Design review of a nanobody against a DUF6471 domain-containing protein

The target, a DUF6471 domain-containing protein from Pseudomonadota: MITQPDWTERASRYLKAELKRQGVTYDDLAARLNAIGFQETKASISNKISRGAFTAAFFLAALHVAGAQVVRIDDA

The starting nanobody: QVQLVESGGGLVQAGGSLRLSCAASGFTGEVVGMWWYRQAPGKEREWVAAIRVSDGTTWYADSVKGRFTISRDNAKNTVYLQMNSLKPEDTAVYYCNVLERLPYGRYKTYWGQGTQVTVSA

Here is the predicted structure of the unmutated complex.
């Protein structure tokens, strides 16, 4: 059985892995998100990702600006 | 139909300067941001600099702050990278990357083919 804390860890791992696959660092991600109207820093990105409790909106936006096309639920 | 063409690379002595250009064309949506990346032989590609199109705000990697300047021609979709005080460790292929906003909240990124920069000791 997977609890809510386990799902936040899975979300964190998924986003980290995809950013690495795309070659996007946290500094870079902040710049990409800020280009579309977010207000992020390297520190704020790091904090959100490490906690895994970021919003779905943040998750989808981050994946989009990093160049991801598909989220595979089986991989999460 | 989207094309990104980098130019301005070459061989330069340490301490010298180069200016790279990236001419971007063929977009149907809005260009919202432009980036420079670089990749040295045997290393992963690394981000160098970014500019937001709407207001010209810039961001830099720590390794290039104070030496490199990203800028954009307001009249066209061309981004520049002014590289000063060049070091041998700046030797790499430099790529531009563009973020396009498309309808219905979608975004797409595009890469150029790269331009070689070689900094000799």
């Amino acid at each position: 059985m997977i609890t809510q804390p386990d799902w936040t860890e899975r979300a964190s791992r998924y986003l980290k892995a995809e950013l690495k696959r795309q070659g996007v660092t946290y500094d870079d991600l902040a710049a990409r998100l800020n280009a579309i109207g977010f207000q992020e820093t390297k520190a704020s990105i790091s904090n959100k990702i490490s906690r895994g409790a970021f919003t779905a909106a943040f998750f989808l936006a981050a994946l989009h600006v990093a160049g991801a096309q598909v989220v595979r639920i089986d991989d999460a | 139909q989207v094309q990104l063409v980098e130019s301005g690379g070459g061989l330069v002595q340490a301490g010298g300067s180069l200016r790279l250009s990236c001419a971007a064309s063929g977009f149907t949506g809005e260009v919202v941001g432009m980036w420079w990346y670089r990749q040295a032989p045997g290393k992963e590609r690394e981000w160098v600099a970014a500019i937001r199109v709407s207001d010209g705000t810039t961001w830099y990697a720590d390794s290039v702050k104070g030496r490199f300047t990203i800028s954009r021609d307001n009249a066209k979709n061309t981004v520049y990278l002014q590289m000063n005080s060049l070091k041998p460790e700046d030797t790499a292929v430099y790529y531009c990357n563009v973020l396009e906003r498309l309808p219905y909240g979608r975004y797409k990124t595009y890469w150029g083919q790269g331009t070689q920069v070689t900094v000799s000791a």

The site is mostly helical, centered on target residues D27 to I36, with H64 and V65 alongside. At the start, binder W35, Y37 and N97 supply hydrogen bonds to the target's charged pair, D28 and R32. Binder W47, W59, L99 and Y107 cover the surrounding surface, R52 bonds to the target backbone, and E44 forms a salt bridge with target K20.

All structures here are computed, and every statement about binding is a prediction from them, not a measurement. Numbering is sequential along each chain, with no antibody scheme. Each round makes swaps in the template, the best design so far.

Round 1. The swaps are G105F and T109Q, both in CDR3. G105 has no lasting contact with the target, while T109 grazes target R32, V65 and G67. The prediction for this variant is that it binds about the same, so the template stays. Q109 hydrogen-bonds to target R32 and the backbone of A66, and F105 finds no steady partner. The new bonds may only repay the cost of taking polar groups out of water.

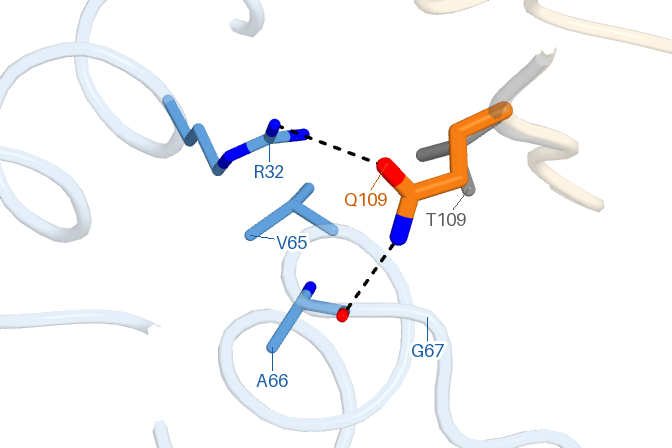
T109Q beside target R32, V65, A66 and G67, with the old side chain gray, the new one orange and target residues blue. Dashes in these pictures mark polar contacts in a single prediction; some don't hold up in repeat predictions, and the text doesn't count them.

Round 2. V32G in CDR1 comes with N97S in CDR3. Binder V32 lightly touches target A35 and I36, and N97 hydrogen-bonds to target R32. Owing to these swaps, the complex is predicted to weaken greatly. No reliable bound structure emerges. Shortening both side chains may remove support from the binding face, but their effects cannot be separated.

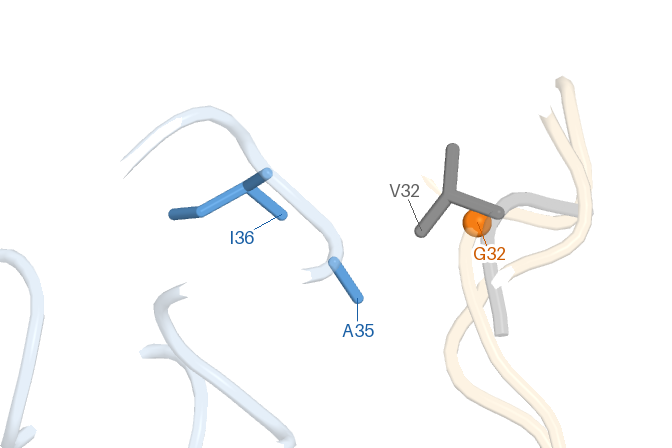
V32G laid onto the earlier design's pose, near target A35 and I36.

Round 3. A50V and R52Q both alter CDR2. A50 just reaches target A31, while R52 hydrogen-bonds to the backbone of target N34 and rests on A35. This variant is expected to be a far weaker binder than the template. Its placement on the target is uncertain. Glutamine may be too short to keep arginine's backbone bond, though the branched valine could also interfere.

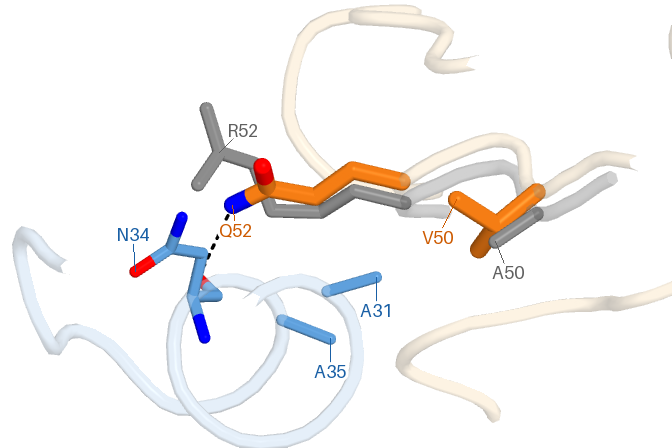
R52Q and A50V with target A31, N34 and A35.

Round 4. W35F in CDR1 is paired with R106S in CDR3. W35 hydrogen-bonds to target D28 and lies against R32, whereas binder R106 has no stable contact. Here the forecast is much better binding, and the variant becomes the template. F35 sits against target A31, R32 and A35, and S106 brushes target H64. Binder W47 takes over from W59 on target A31, and binder N97 loses its bond to R32. The smaller ring plausibly fits this alanine-rich helix face better, although either swap could supply the gain.

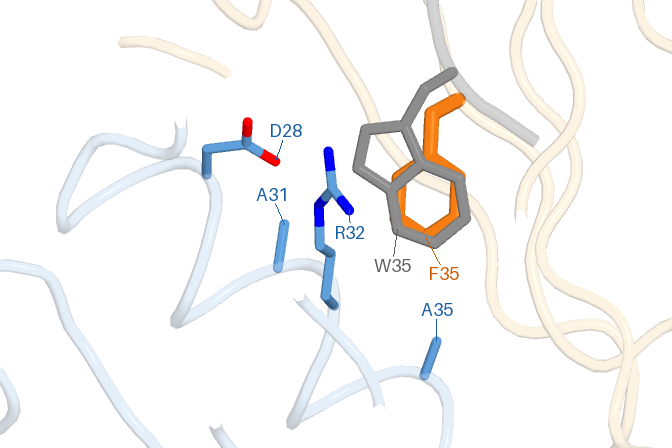
W35F with target D28, A31, R32 and A35.

Round 5. V32I enlarges a CDR1 residue that skims target A35 and I36, and S106R restores arginine where serine brushes target H64. With these swaps, the modelled complex weakens sharply. I32 now presses on target I36, while R106 again holds no steady contact. Arginine may be a liability at 106, which would fit round 4, but the contacts do not explain so large a loss.

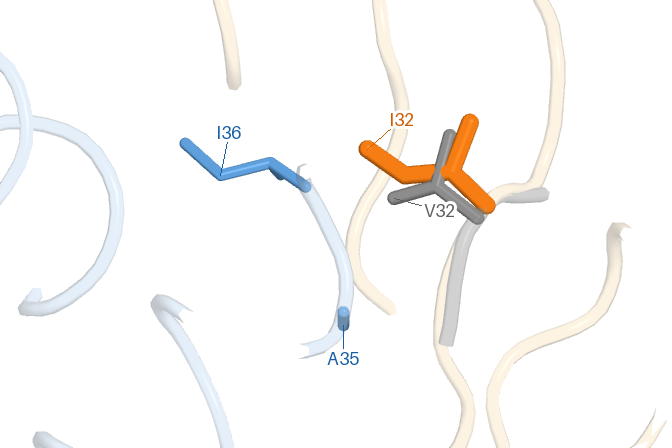
V32I beside target A35 and I36.

Round 6. A50M lengthens a CDR2 side chain that only grazes target A31. The A50M variant is a stronger predicted binder than the template and replaces it. M50 lies across target A31, N34 and A35. Alanines leave room above a helix surface, and a flexible, nonpolar methionine probably fills that room without displacing its neighbors.

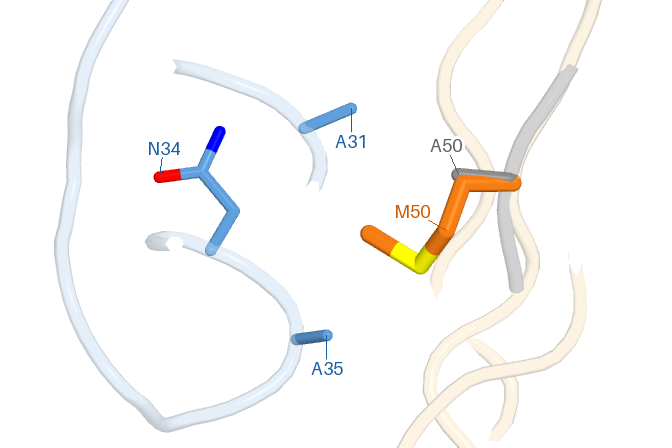
A50M with target A31, N34 and A35.

Round 7. M50Y and R52T change CDR2 together. M50 covers target A31, N34 and A35, and R52 bonds to the N34 backbone while touching A35. The computed verdict is that this variant binds far worse. It has no dependable docked arrangement. A rigid tyrosine may crowd the helix, and threonine probably cannot reach the backbone as arginine does.

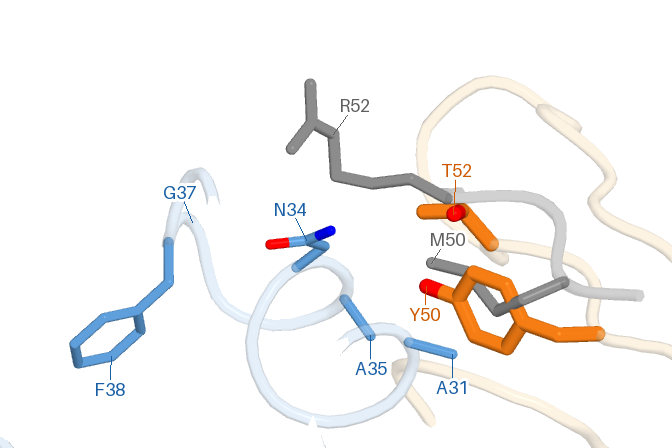
M50Y and R52T with target A31, N34, A35, G37 and F38.

Round 8. V32P puts proline into CDR1, where valine makes glancing contact with target A35 and I36. After this swap, the complex is predicted to hold about as before, and the template keeps valine. P32 rests against target I36. The loop seems to tolerate proline's restricted backbone, but closer contact with I36 brings no evident benefit.

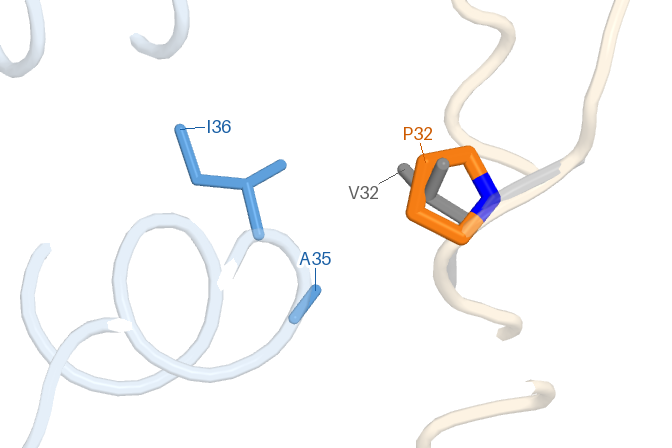
V32P beside target A35 and I36.

Round 9. S106K replaces the CDR3 serine at the edge of target H64. The S106K variant is essentially no different from the template in predicted binding and is not kept. K106 touches H64 just as lightly. A long, positive side chain is therefore acceptable here, so charge at 106 alone is unlikely to explain round 5.

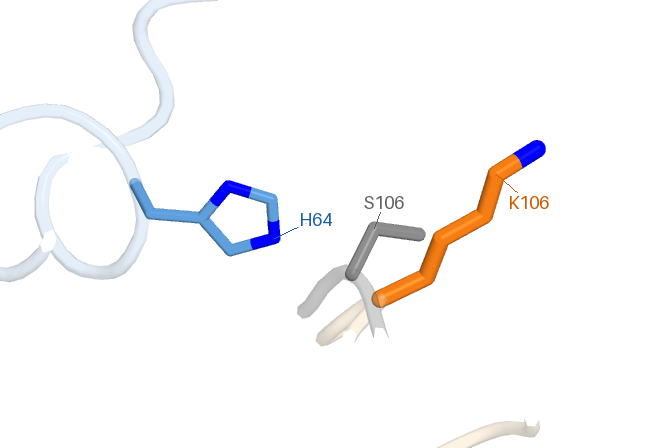
S106K beside target H64.

Round 10. R52I removes the CDR2 arginine that bonds to the backbone of target N34 and leans on A35. The prediction this time is far worse binding. No credible bound pose is found. Isoleucine offers nonpolar surface, but its side chain cannot donate a hydrogen bond. This single swap suggests that arginine's reach and bonding matter, and that losing them could account for rounds 3 and 7.

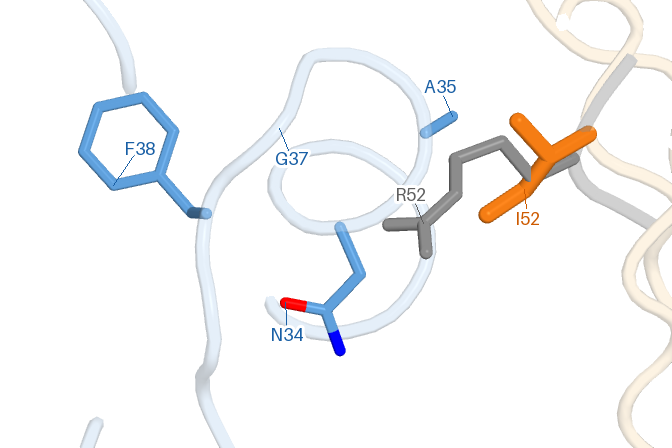
R52I with target N34, A35, G37 and F38.

Round 11. R101L and Y107W both fall in CDR3. R101 grazes target I36, and Y107 lies against target I36 and H64. Owing to the pair, the modelled complex weakens. W107 keeps both contacts and makes a backbone hydrogen bond to H64, while L101 has no persistent partner. These contacts do not account for the decline, and either swap might disturb the loop's shape.

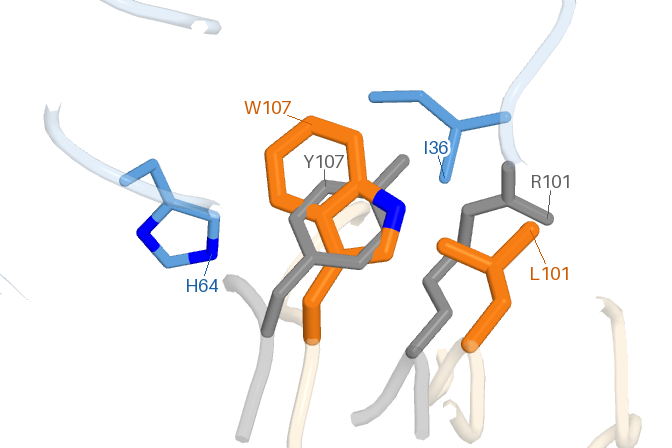
Y107W and R101L with target I36 and H64.

Round 12. F35Y adds a hydroxyl to the CDR1 ring that sits on target A31 and R32. The F35Y variant is predicted to be a much weaker binder than the template. Y35 retains both contacts and hydrogen-bonds to the A31 backbone. A helical backbone is usually already bonded within the helix, so the extra bond may not pay for burying a hydroxyl in a tight space.

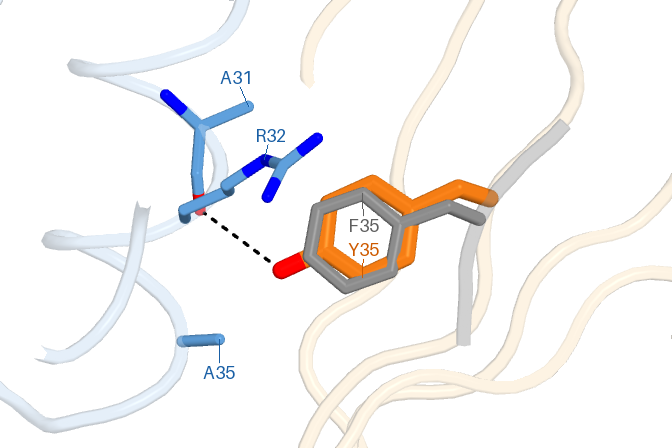
F35Y with target A31, R32 and A35.

Round 13. L99M and T109Q are combined in CDR3. L99 now only skims target R32, A35, I36 and V65, and T109 lightly meets R32 and V65. The variant is expected to bind better, and it becomes the template. M99 settles against R32 and V65, Q109 both touches and hydrogen-bonds to R32, and binder F35 regains contact with target A35. Enclosing the arginine's nonpolar stem while bonding to its tip may explain the gain. T109Q brought no gain in round 1, but its partner swap and template differed, so neither swap earns sole credit.

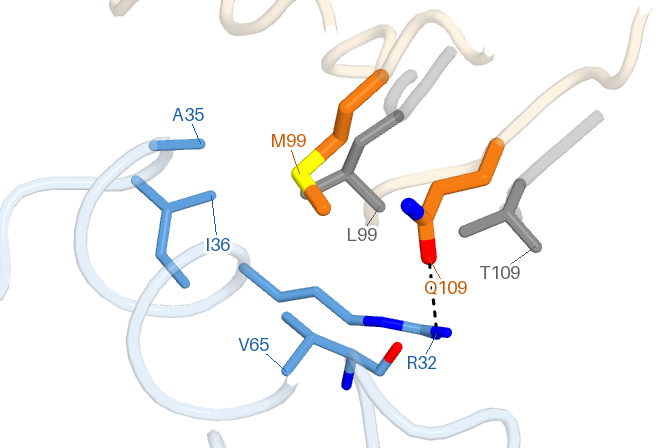
L99M and T109Q with target R32, A35, I36 and V65.

Round 14. F35W in CDR1 accompanies Y107R in CDR3. F35 covers target A31, R32 and A35, while Y107 lies on target I36 and H64 and bonds to H64 through its backbone. The outlook for this variant is far poorer predicted binding. Its pose is too uncertain to read contacts from. Tryptophan may crowd the helix while arginine removes an aromatic surface.

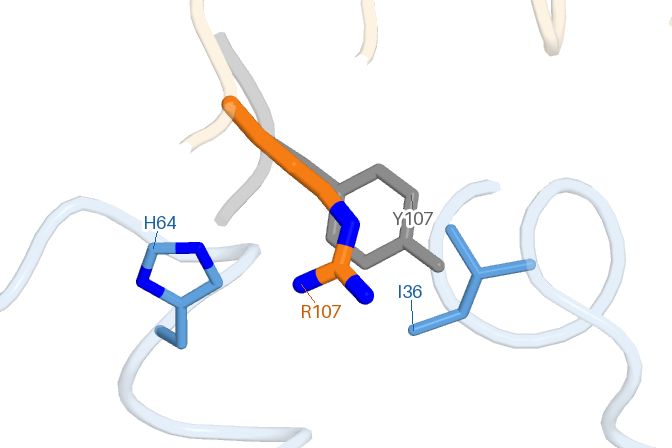
Y107R laid onto the earlier design's pose, near target I36 and H64.

Round 15. Y107R is now made alone, replacing the tyrosine on target I36 and H64. Owing to Y107R, the complex is predicted to weaken. R107 preserves both contacts and the backbone bond, so the cause is not obvious, though a charged group may sit poorly beside I36. The loss is smaller than in round 14, which suggests that F35W added to the damage there.

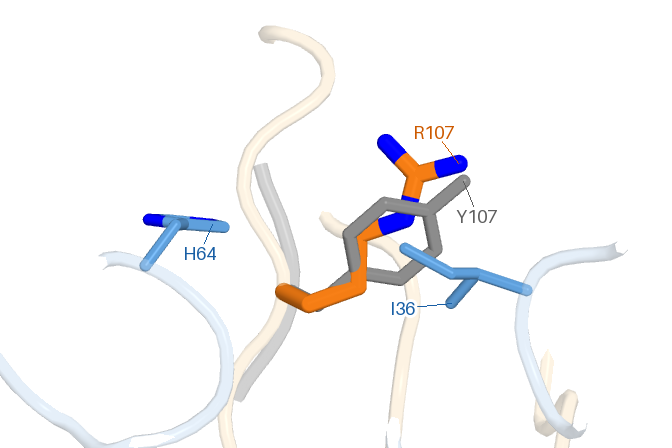
Y107R beside target I36 and H64.

Round 16. S106L and Y107T alter neighbors in CDR3. S106 brushes target H64, and Y107 contacts both I36 and H64. This variant is about level with the template in computed binding, so the template stands. L106 rests on H64, while T107 keeps the backbone bond, adds another hydrogen bond to H64 and gives up I36. The gains at H64 may offset the lost ring, so an aromatic at 107 does not seem essential.

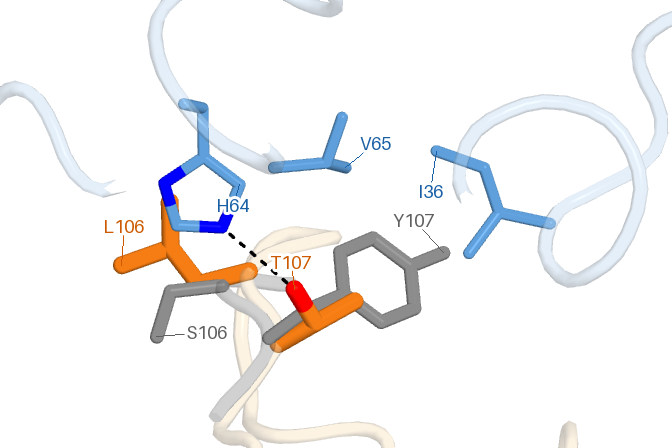
Y107T and S106L with target I36, H64 and V65.

Round 17. F35W and S106R undo both swaps of round 4. F35 sits on target A31, R32 and A35, and S106 just reaches target H64. The prediction is that this variant binds much worse. W35 keeps R32 and A35 but loses A31, without recovering its original bond to target D28, and R106 only grazes H64. A poorer fit of the larger ring would agree with rounds 4 and 14, though R106 may share the blame.

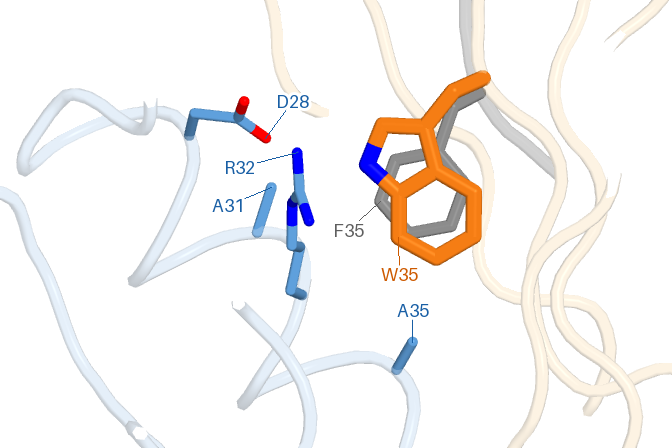
F35W with target D28, A31, R32 and A35.

Round 18. G33L in CDR1 is combined with Q109G in CDR3. G33 makes faint contact with target A35, and Q109 lies against target R32 and hydrogen-bonds to it. With both swaps, the complex is expected to weaken severely, and neither is kept. No trustworthy bound structure results. Leucine may not fit where glycine approaches the helix, and glycine at 109 has no side chain to offer R32.

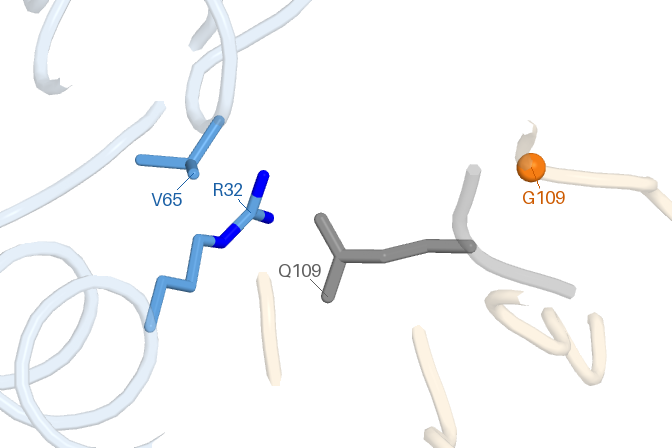
Q109G beside target R32 and V65.

The best design is the template from round 13, which carries W35F, A50M, L99M, R106S and T109Q. It is predicted to bind far better than the start, with a confidently modelled interface.

Its sequence: QVQLVESGGGLVQAGGSLRLSCAASGFTGEVVGMFWYRQAPGKEREWVAMIRVSDGTTWYADSVKGRFTISRDNAKNTVYLQMNSLKPEDTAVYYCNVMERLPYGSYKQYWGQGTQVTVSA

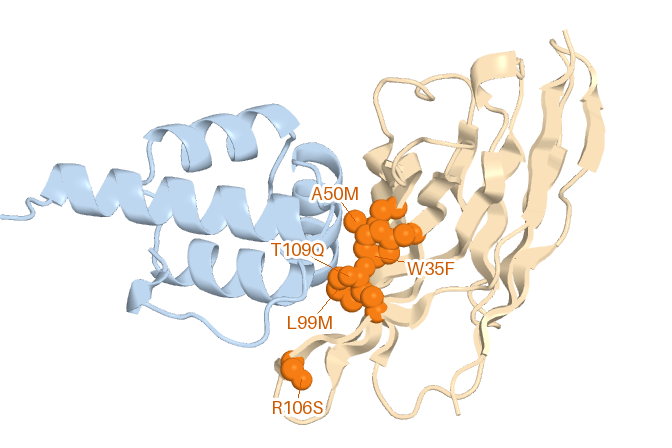
The whole final complex, with the target pale blue, the binder pale orange and side chains that differ from the start as orange spheres.

The predictions favor close nonpolar cover over target A31 and A35, supplied by phenylalanine at binder position 35 and flexible methionine at 50. They also favor surrounding target R32, with binder F35 and M99 against it and Y37 and Q109 providing hydrogen bonds. Binder R52 is worth keeping for its bond to the target N34 backbone, since every variant lacking it fares far worse. Binder Y37 and W47 on target D28, and W59 on target N34, complete this face, although no round tests them. At target I36 and H64, tyrosine at binder 107 serves well, as does threonine when paired with leucine at 106.

The predictions argue against tyrosine at binder 35, isoleucine at 52 and arginine at 107, each tested alone. Tryptophan at 35 and arginine at 106 are also suspect, on the evidence of paired swaps only. An added hydrogen bond does not reliably improve predicted binding here, and the gains come in variants whose side chains fit more closely over the target helix from A31 to A35.